# Shaping an antibody against a homing endonuclease domain protein

The target is a LAGLIDADG homing endonuclease domain-containing protein from Flavobacteriaceae, possibly a single domain of it.

Target sequence: MIYTKYFSGLIAQYGRPNMSDTQFRLLMNIVHLEGRLEGINTIKRKLEGTREAHRFDIEYFNVHKKLTELTGNLPPESLKSRLFVT

Starting antibody Fv: VH: EVQLVESGGGLVKPGGSLRLSCAASGFTFSSSMMHWVRQTPEKRLEWVATIFSDGGSTYFPDSVKGRFTISRDNAKNSLYLQMNSLRAEDTAVYYCARSIRVPSLGYYFLMAVWGQGTTVTVSS VL: DIVMTQTPLSLSVTPGQPASISCKSSQRLLDFSGHDALNWYLQKPGQSPQLLIYYASNRASGVPDRFSGSGSGTDFTLKISRVEAEDVGVYYCMQQLLPPFTFGGGTKVEIK

A model of the two together, with the target as the first chain:
Amino acid sequence: MIYTKYFSGLIAQYGRPNMSDTQFRLLMNIVHLEGRLEGINTIKRKLEGTREAHRFDIEYFNVHKKLTELTGNLPPESLKSRLFVT
Amino acid sequence: EVQLVESGGGLVKPGGSLRLSCAASGFTFSSSMMHWVRQTPEKRLEWVATIFSDGGSTYFPDSVKGRFTISRDNAKNSLYLQMNSLRAEDTAVYYCARSIRVPSLGYYFLMAVWGQGTTVTVSS
Amino acid sequence: DIVMTQTPLSLSVTPGQPASISCKSSQRLLDFSGHDALNWYLQKPGQSPQLLIYYASNRASGVPDRFSGSGSGTDFTLKISRVEAEDVGVYYCMQQLLPPFTFGGGTKVEIK
Repeated sequence: MIYTKYFSGLIAQYGRPNMSDTQFRLLMNIVHLEGRLEGINTIKRKLEGTREAHRFDIEYFNVHKKLTELTGNLPPESLKSRLFVT
Repeated sequence: EVQLVESGGGLVKPGGSLRLSCAASGFTFSSSMMHWVRQTPEKRLEWVATIFSDGGSTYFPDSVKGRFTISRDNAKNSLYLQMNSLRAEDTAVYYCARSIRVPSLGYYFLMAVWGQGTTVTVSS
Repeated sequence: DIVMTQTPLSLSVTPGQPASISCKSSQRLLDFSGHDALNWYLQKPGQSPQLLIYYASNRASGVPDRFSGSGSGTDFTLKISRVEAEDVGVYYCMQQLLPPFTFGGGTKVEIK
């Protein structure tokens, strides 16, 4: 969970930044989708080797695609300037 | 033994249609994500289509979207590619491919097993 | 679209000598699980592509340990520690991070 860990770490170390409502919603969407992706991966690991292993392939693909669109697949450090007024 | 055998290639005029088939054996086809990949005469590899195991979730690059349709019959272990409005740039060897998962790394789409290919030539 | 650039276009190698192939992507291939979504394929003469390396550095089943993949982010390398006659063919890298899934232009490896 590279985005969630990075931004929660920044907030813990430096406090809450100034953000517009739009920037806040973007950050929350990134954190939400990353959390969903981690949850799907956990379930898929438990299902591996069973007939049900493929059941979450479509959801994983769709969540991954949305998260990539929101982040541009940039490292969290590169997103900092989009999400925070510095 | 895992086998993927493509068929249905041939010569067709621009604007024509062609349907490719892929017969699968040696694995659980109904739980596998399947793909079509083509190799141009210049030996470039191009992804053409993906279909998930449910048969309803499909994906295409813009170059073929709206012209090509991918489908599957899980009861017959068969994958299909319907190609309409064919163009000269669609000339290629068409491979079907099977994805596998790698348990140690979680979920991945790996085009690990490829068929022998079927040749489509689009020319006047 | 993610552009994959391979170098060199061709490589002529004395048997038993090492070979190195570069693949560069137009954007980072690191997925959200921390793995680089980069695969290597070999197409031997008259054959279809076969998987060699997946997720940058993992050898596929049955692939000899003289093949190794390395790199991260946008820069990836396939190495053959000692080239053998059976290693002749065209090597392709492929990204599987984001559709459209895209391949490098290929590197032809020959024995001289």

The site is mostly helical. The heavy chain meets a stretch of the target from K44 to N62, where charged E48 and D57 accompany hydrophobic I58 and F61. The light chain shares F61 and reaches toward H64, T68 and the loop residue N73.

Antibody residues are marked heavy or light, and all others belong to the target. Numbering is sequential along each chain, not by an antibody scheme. Each variant is compared with the parent sequence, the best design so far. All structures and outcomes here are model predictions, untested by experiment.

## Light chain loops near H64 and F61

Q: Light F32, in CDR-L1, lies against target Y3, L37, H64, L67 and T68. What happens when F32G removes its side chain?

A: The modelled interaction gets stronger, and F32G joins the parent sequence. The glycine backbone hydrogen-bonds to H64, while heavy Y108 gains contact with K44 and heavy Y107 leaves Y60. The ring may have kept the loop from settling well.

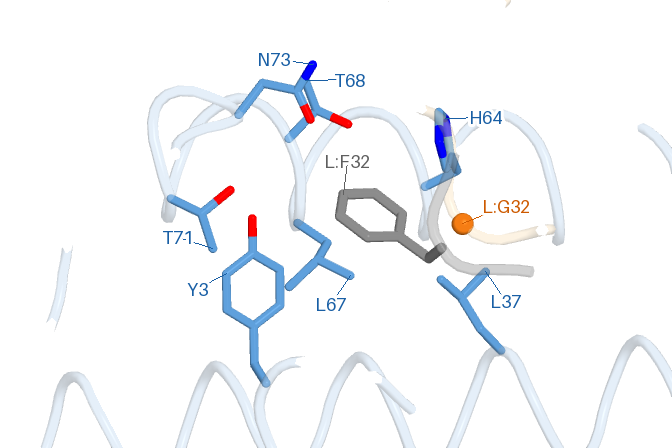
Light F32G near target Y3, L37, H64 and T68, with the old side chain gray, the new residue orange and target residues blue. Only one of the repeated predictions is pictured each time, with dashes for its possible hydrogen bonds; the text follows the consensus of the predictions, so the two can differ.

Q: Light F101, in CDR-L3, rests on target F61. What does adding a hydroxyl through F101Y do?

A: It weakens the modelled interaction and is dropped. The tyrosine only grazes F61, and light G32 loses its bond to H64, although light L97 gains T68 and N73. A polar tip probably suits this hydrophobic spot poorly.

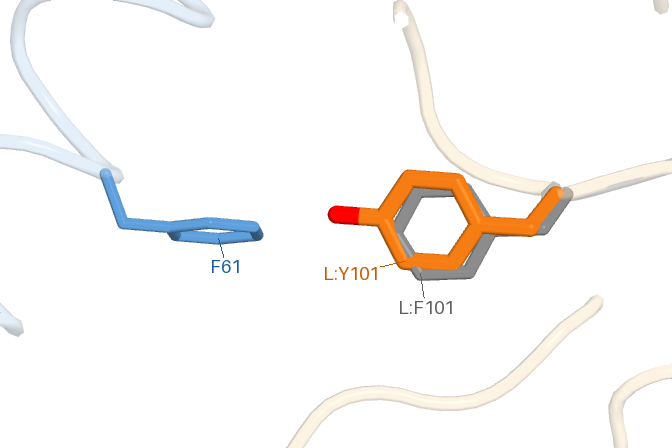
Light F101Y beside target F61.

## The heavy CDR3 loop

Q: Heavy Y108 leans on target K44. How does Y108F, which removes its hydroxyl, fare?

A: The modelled interaction gets weaker, so the parent sequence is unchanged. Phenylalanine touches K44 and Y60, but the bond from light G32 to H64 disappears. That distant loss may outweigh the local gain.

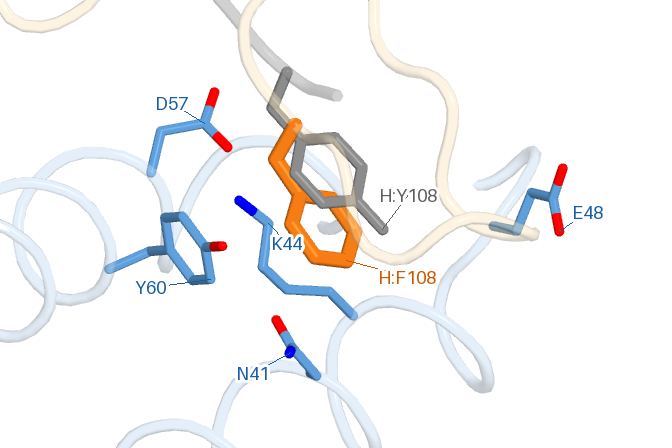
Heavy Y108F among target N41, K44, E48, D57 and Y60.

Q: Heavy L105 has no consistent contact with the target. What follows from L105Y?

A: A much weaker modelled interaction follows, and leucine stays. The variant cannot be placed reliably on the target, so there are no contacts to explain the result.

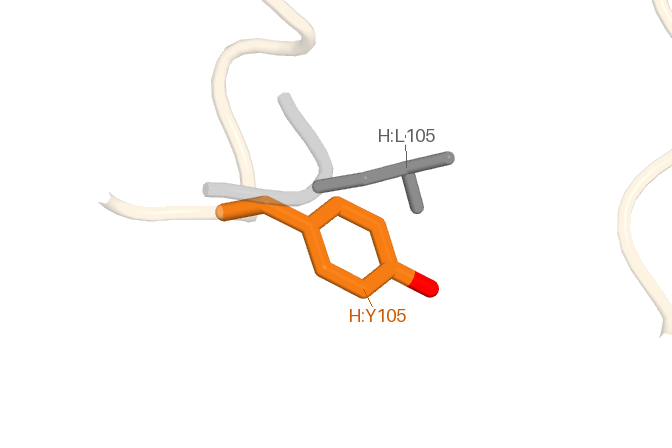
Heavy L105Y, with no target residue near enough to draw.

## The light CDR1 loop

Q: Light A37 makes no lasting contact with the target. What does the larger side chain of A37F bring?

A: The modelled interaction strengthens, and A37F is carried forward with F32G. The new ring meets H64, light D31 takes over from light G32 in hydrogen-bonding to that histidine, and light L97 reaches T68. An aromatic face against the histidine ring plausibly steadies this region.

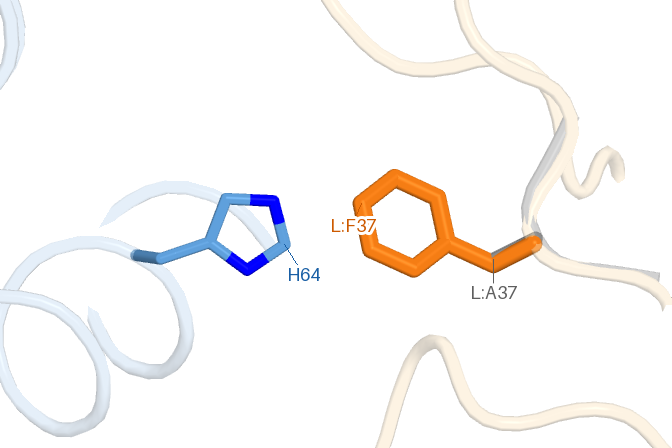
Light A37F beside target H64.

Q: Light L29 only brushes target N73. What is the effect of the polar change L29N?

A: The modelled interaction becomes far weaker, and the change is discarded. Asparagine brushes N73 just as faintly, and light D31 adds contact with H64, so the interface offers no clear cause. The leucine may support the loop from within.

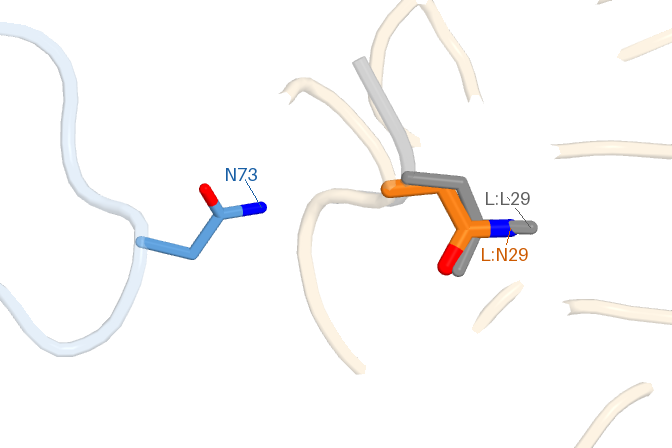
Light L29N near target N73.

Q: Light G32 now sits just within reach of target I2. How does a rigid proline, G32P, compare?

A: Proline gives a weaker modelled interaction and is not kept. It does make contact with I2 and Y3, but it may restrict a backbone shape that glycine allows.

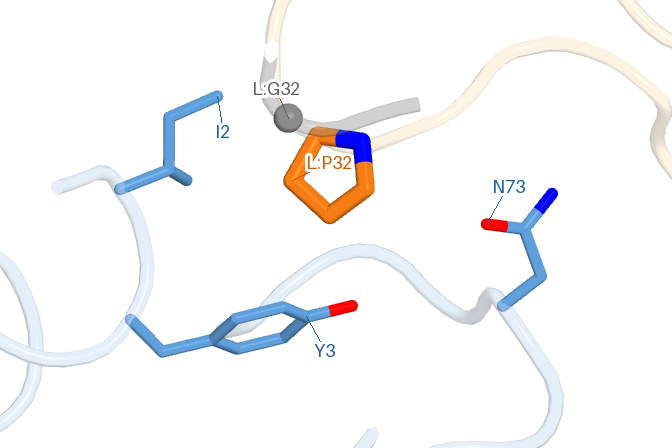
Light G32P with target I2, Y3 and N73.

## From K44 across to the target's N-terminus

Q: Heavy Y108 still contacts target K44. What does Y108F do now that the parent sequence includes light A37F?

A: This time the modelled interaction gets stronger, and Y108F is adopted. The ring stays on K44, and heavy R101 regains a salt bridge to E48 seen in the starting design. The two backgrounds differ only by light A37F, so perhaps the new hold on H64 removes the earlier cost of losing the glycine's hydrogen bond.

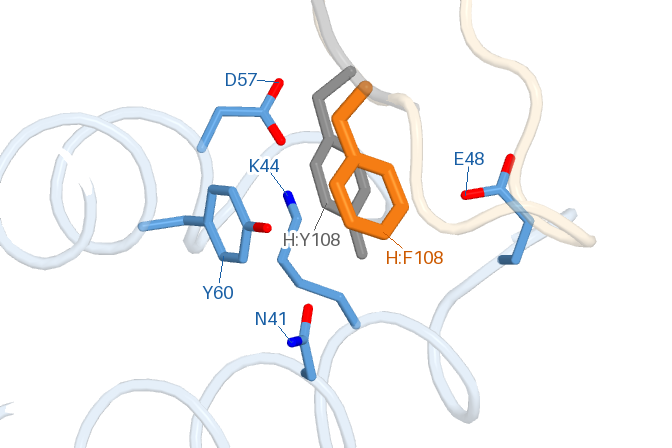
Heavy Y108F with target N41, K44, E48, D57 and Y60.

Q: Light G32 has only its glancing contact with target I2. What about a branched hydrophobic residue, G32I?

A: The modelled interaction weakens, leaving glycine in place. Isoleucine reaches I2, Y3 and L37, yet like phenylalanine and proline it trails glycine. Backbone freedom or small size seems to matter more here than added contact.

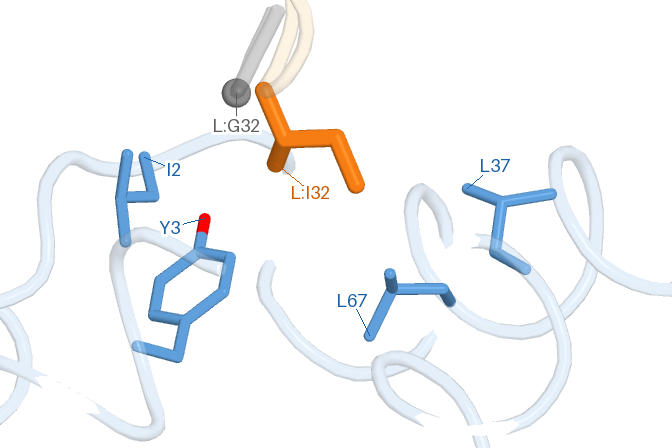
Light G32I near target I2, Y3, L37 and L67.

## Along the helix that carries F61

Q: Heavy F109, in CDR-H3, fits against target D57, Y60 and F61. What comes of F109Y?

A: The modelled interaction is about the same, and the parent sequence stands. Tyrosine keeps only F61, while heavy F108 picks up D57 and F61. The neighbouring ring may compensate for what is lost.

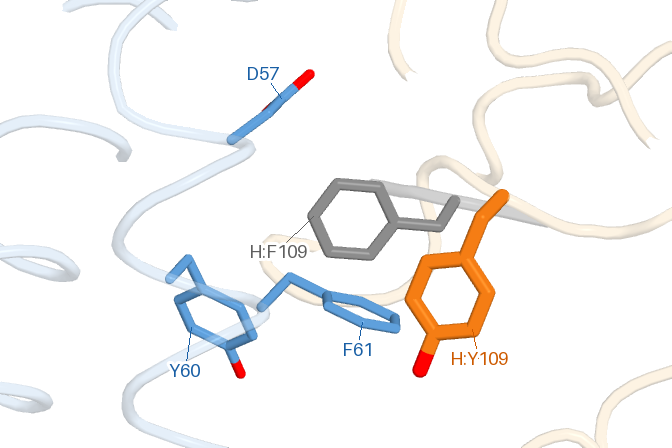
Heavy F109Y beside target D57, Y60 and F61.

Q: Light L98, in CDR-L3, nestles among target K65, T68 and E69. How does polar L98Q do among these polar neighbours?

A: It makes the modelled interaction much weaker and is set aside. Glutamine retains only T68, and heavy F109 loses F61. Leucine probably covers the carbon-rich parts of these side chains, which an amide does less well.

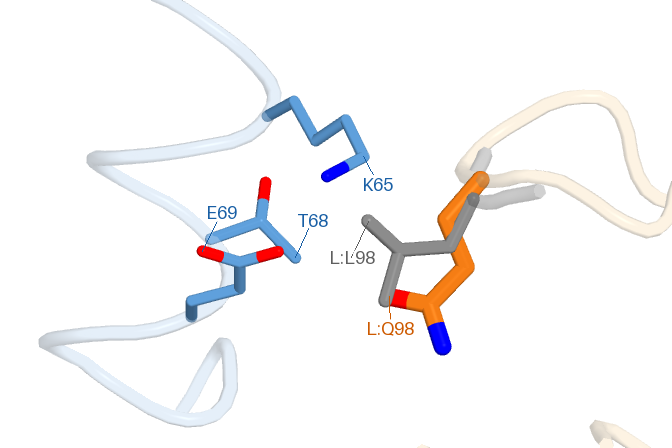
Light L98Q with target K65, T68 and E69.

Q: Next door, light P99 sits against target F61 and K65. What happens with P99N?

A: The modelled interaction weakens sharply, so proline remains. Asparagine hardly reaches either residue, and light L98 loses K65. Proline likely supplies both a compact nonpolar surface and a bend that positions its neighbour.

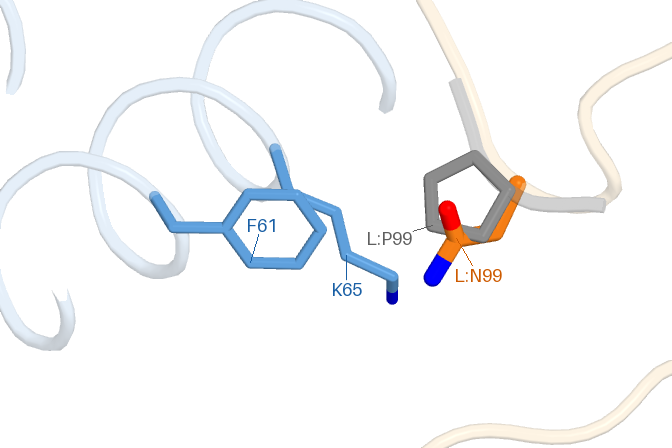
Light P99N beside target F61 and K65.

Q: Heavy R101, in CDR-H3, forms salt bridges with target E48 and D57, touches A53 and hydrogen-bonds to its backbone, and lies near the positive K44. What does uncharged R101Y do?

A: The modelled interaction is far weaker, and arginine is retained. Tyrosine merely skims K44. Heavy F108 loses K44 and heavy F109 loses Y60, which heavy Y107 now touches. Pairing with the acidic residues appears to outweigh any repulsion from the lysine.

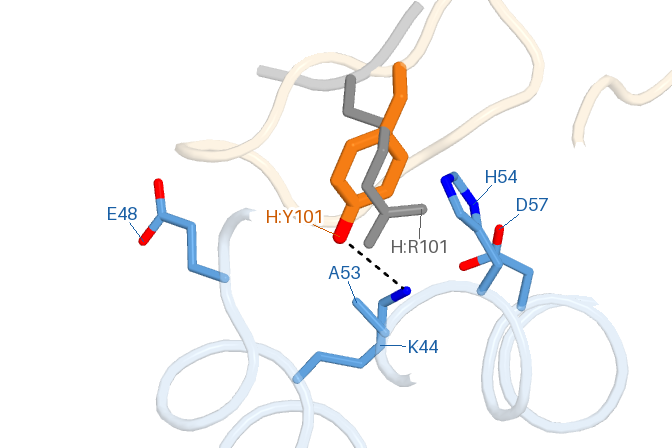
Heavy R101Y among target K44, E48, A53, H54 and D57.

Q: Light P99 contacts target F61 and K65 with a small ring. How does the large ring of P99W compare?

A: Tryptophan yields a much weaker modelled interaction and is rejected. It keeps F61 but not K65, heavy Y59 loses F61 and N62, and heavy F109 loses D57. Its bulk probably disturbs the junction where both chains meet F61, and, as with asparagine, proline's backbone constraint is gone.

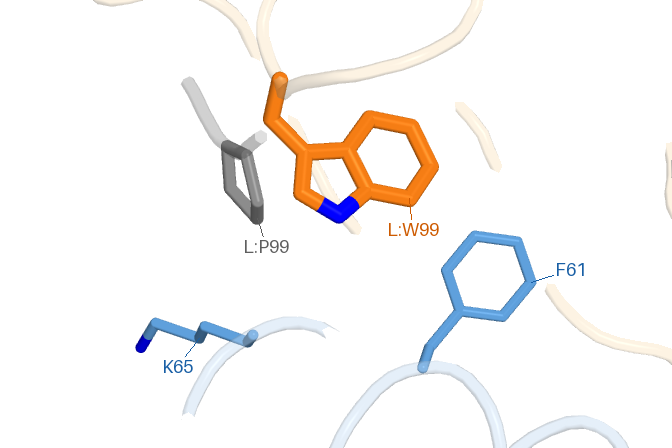
Light P99W beside target F61 and K65.

Q: Heavy Y59, in CDR-H2, touches target F61 and hydrogen-bonds to N62. What results from Y59I?

A: The modelled interaction holds roughly level, and the change is not adopted. Isoleucine keeps F61 without the bond to N62, and heavy D54 loses I58. Hydrophobic contact may be this position's main contribution.

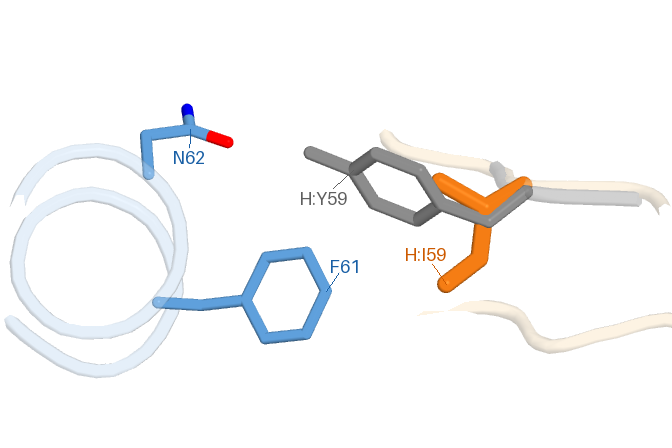
Heavy Y59I with target F61 and N62.

## The interface as a whole

The best design combines light F32G/A37F with heavy Y108F. Its modelled interaction is much stronger than that of the starting design, and its interface is predicted with moderate confidence.

Final sequence: VH: EVQLVESGGGLVKPGGSLRLSCAASGFTFSSSMMHWVRQTPEKRLEWVATIFSDGGSTYFPDSVKGRFTISRDNAKNSLYLQMNSLRAEDTAVYYCARSIRVPSLGYFFLMAVWGQGTTVTVSS VL: DIVMTQTPLSLSVTPGQPASISCKSSQRLLDGSGHDFLNWYLQKPGQSPQLLIYYASNRASGVPDRFSGSGSGTDFTLKISRVEAEDVGVYYCMQQLLPPFTFGGGTKVEIK

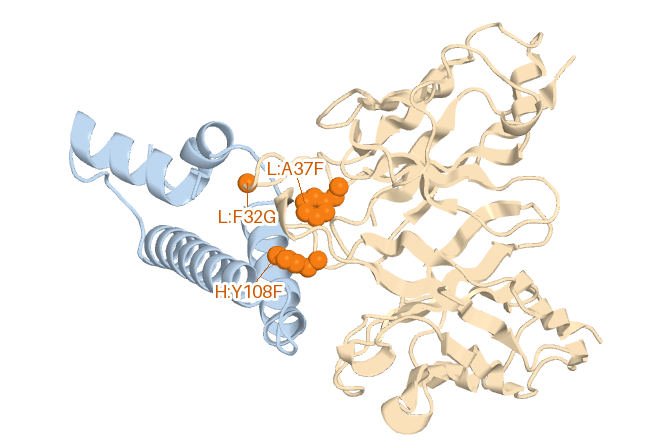
The final complex, with the target pale blue, the antibody pale orange and side chains that differ from the start as orange spheres.

The predictions favor a nonpolar enclosure around target F61, built from heavy M33, F52, Y59 and F109 and light P99 and F101. Heavy 59 tolerates isoleucine and heavy 109 tyrosine, whereas light 99 does best with proline and light 101 with phenylalanine. On either side, they favor arginine at heavy 101 to pair with target E48 and D57, and leucine at light 98 against target K65, T68 and E69.

Near target H64, the preferred combination is glycine at light 32 and phenylalanine at light 37. Phenylalanine at heavy 108, against target K44, helps only in the background that has both. The predictions argue against larger residues at light 32, polar amides at light 29, 98 or 99, tryptophan at light 99, and tyrosine at heavy 101 or 105. Extra contact alone is a poor guide on this target, and residues that scarcely meet it can still be costly to change.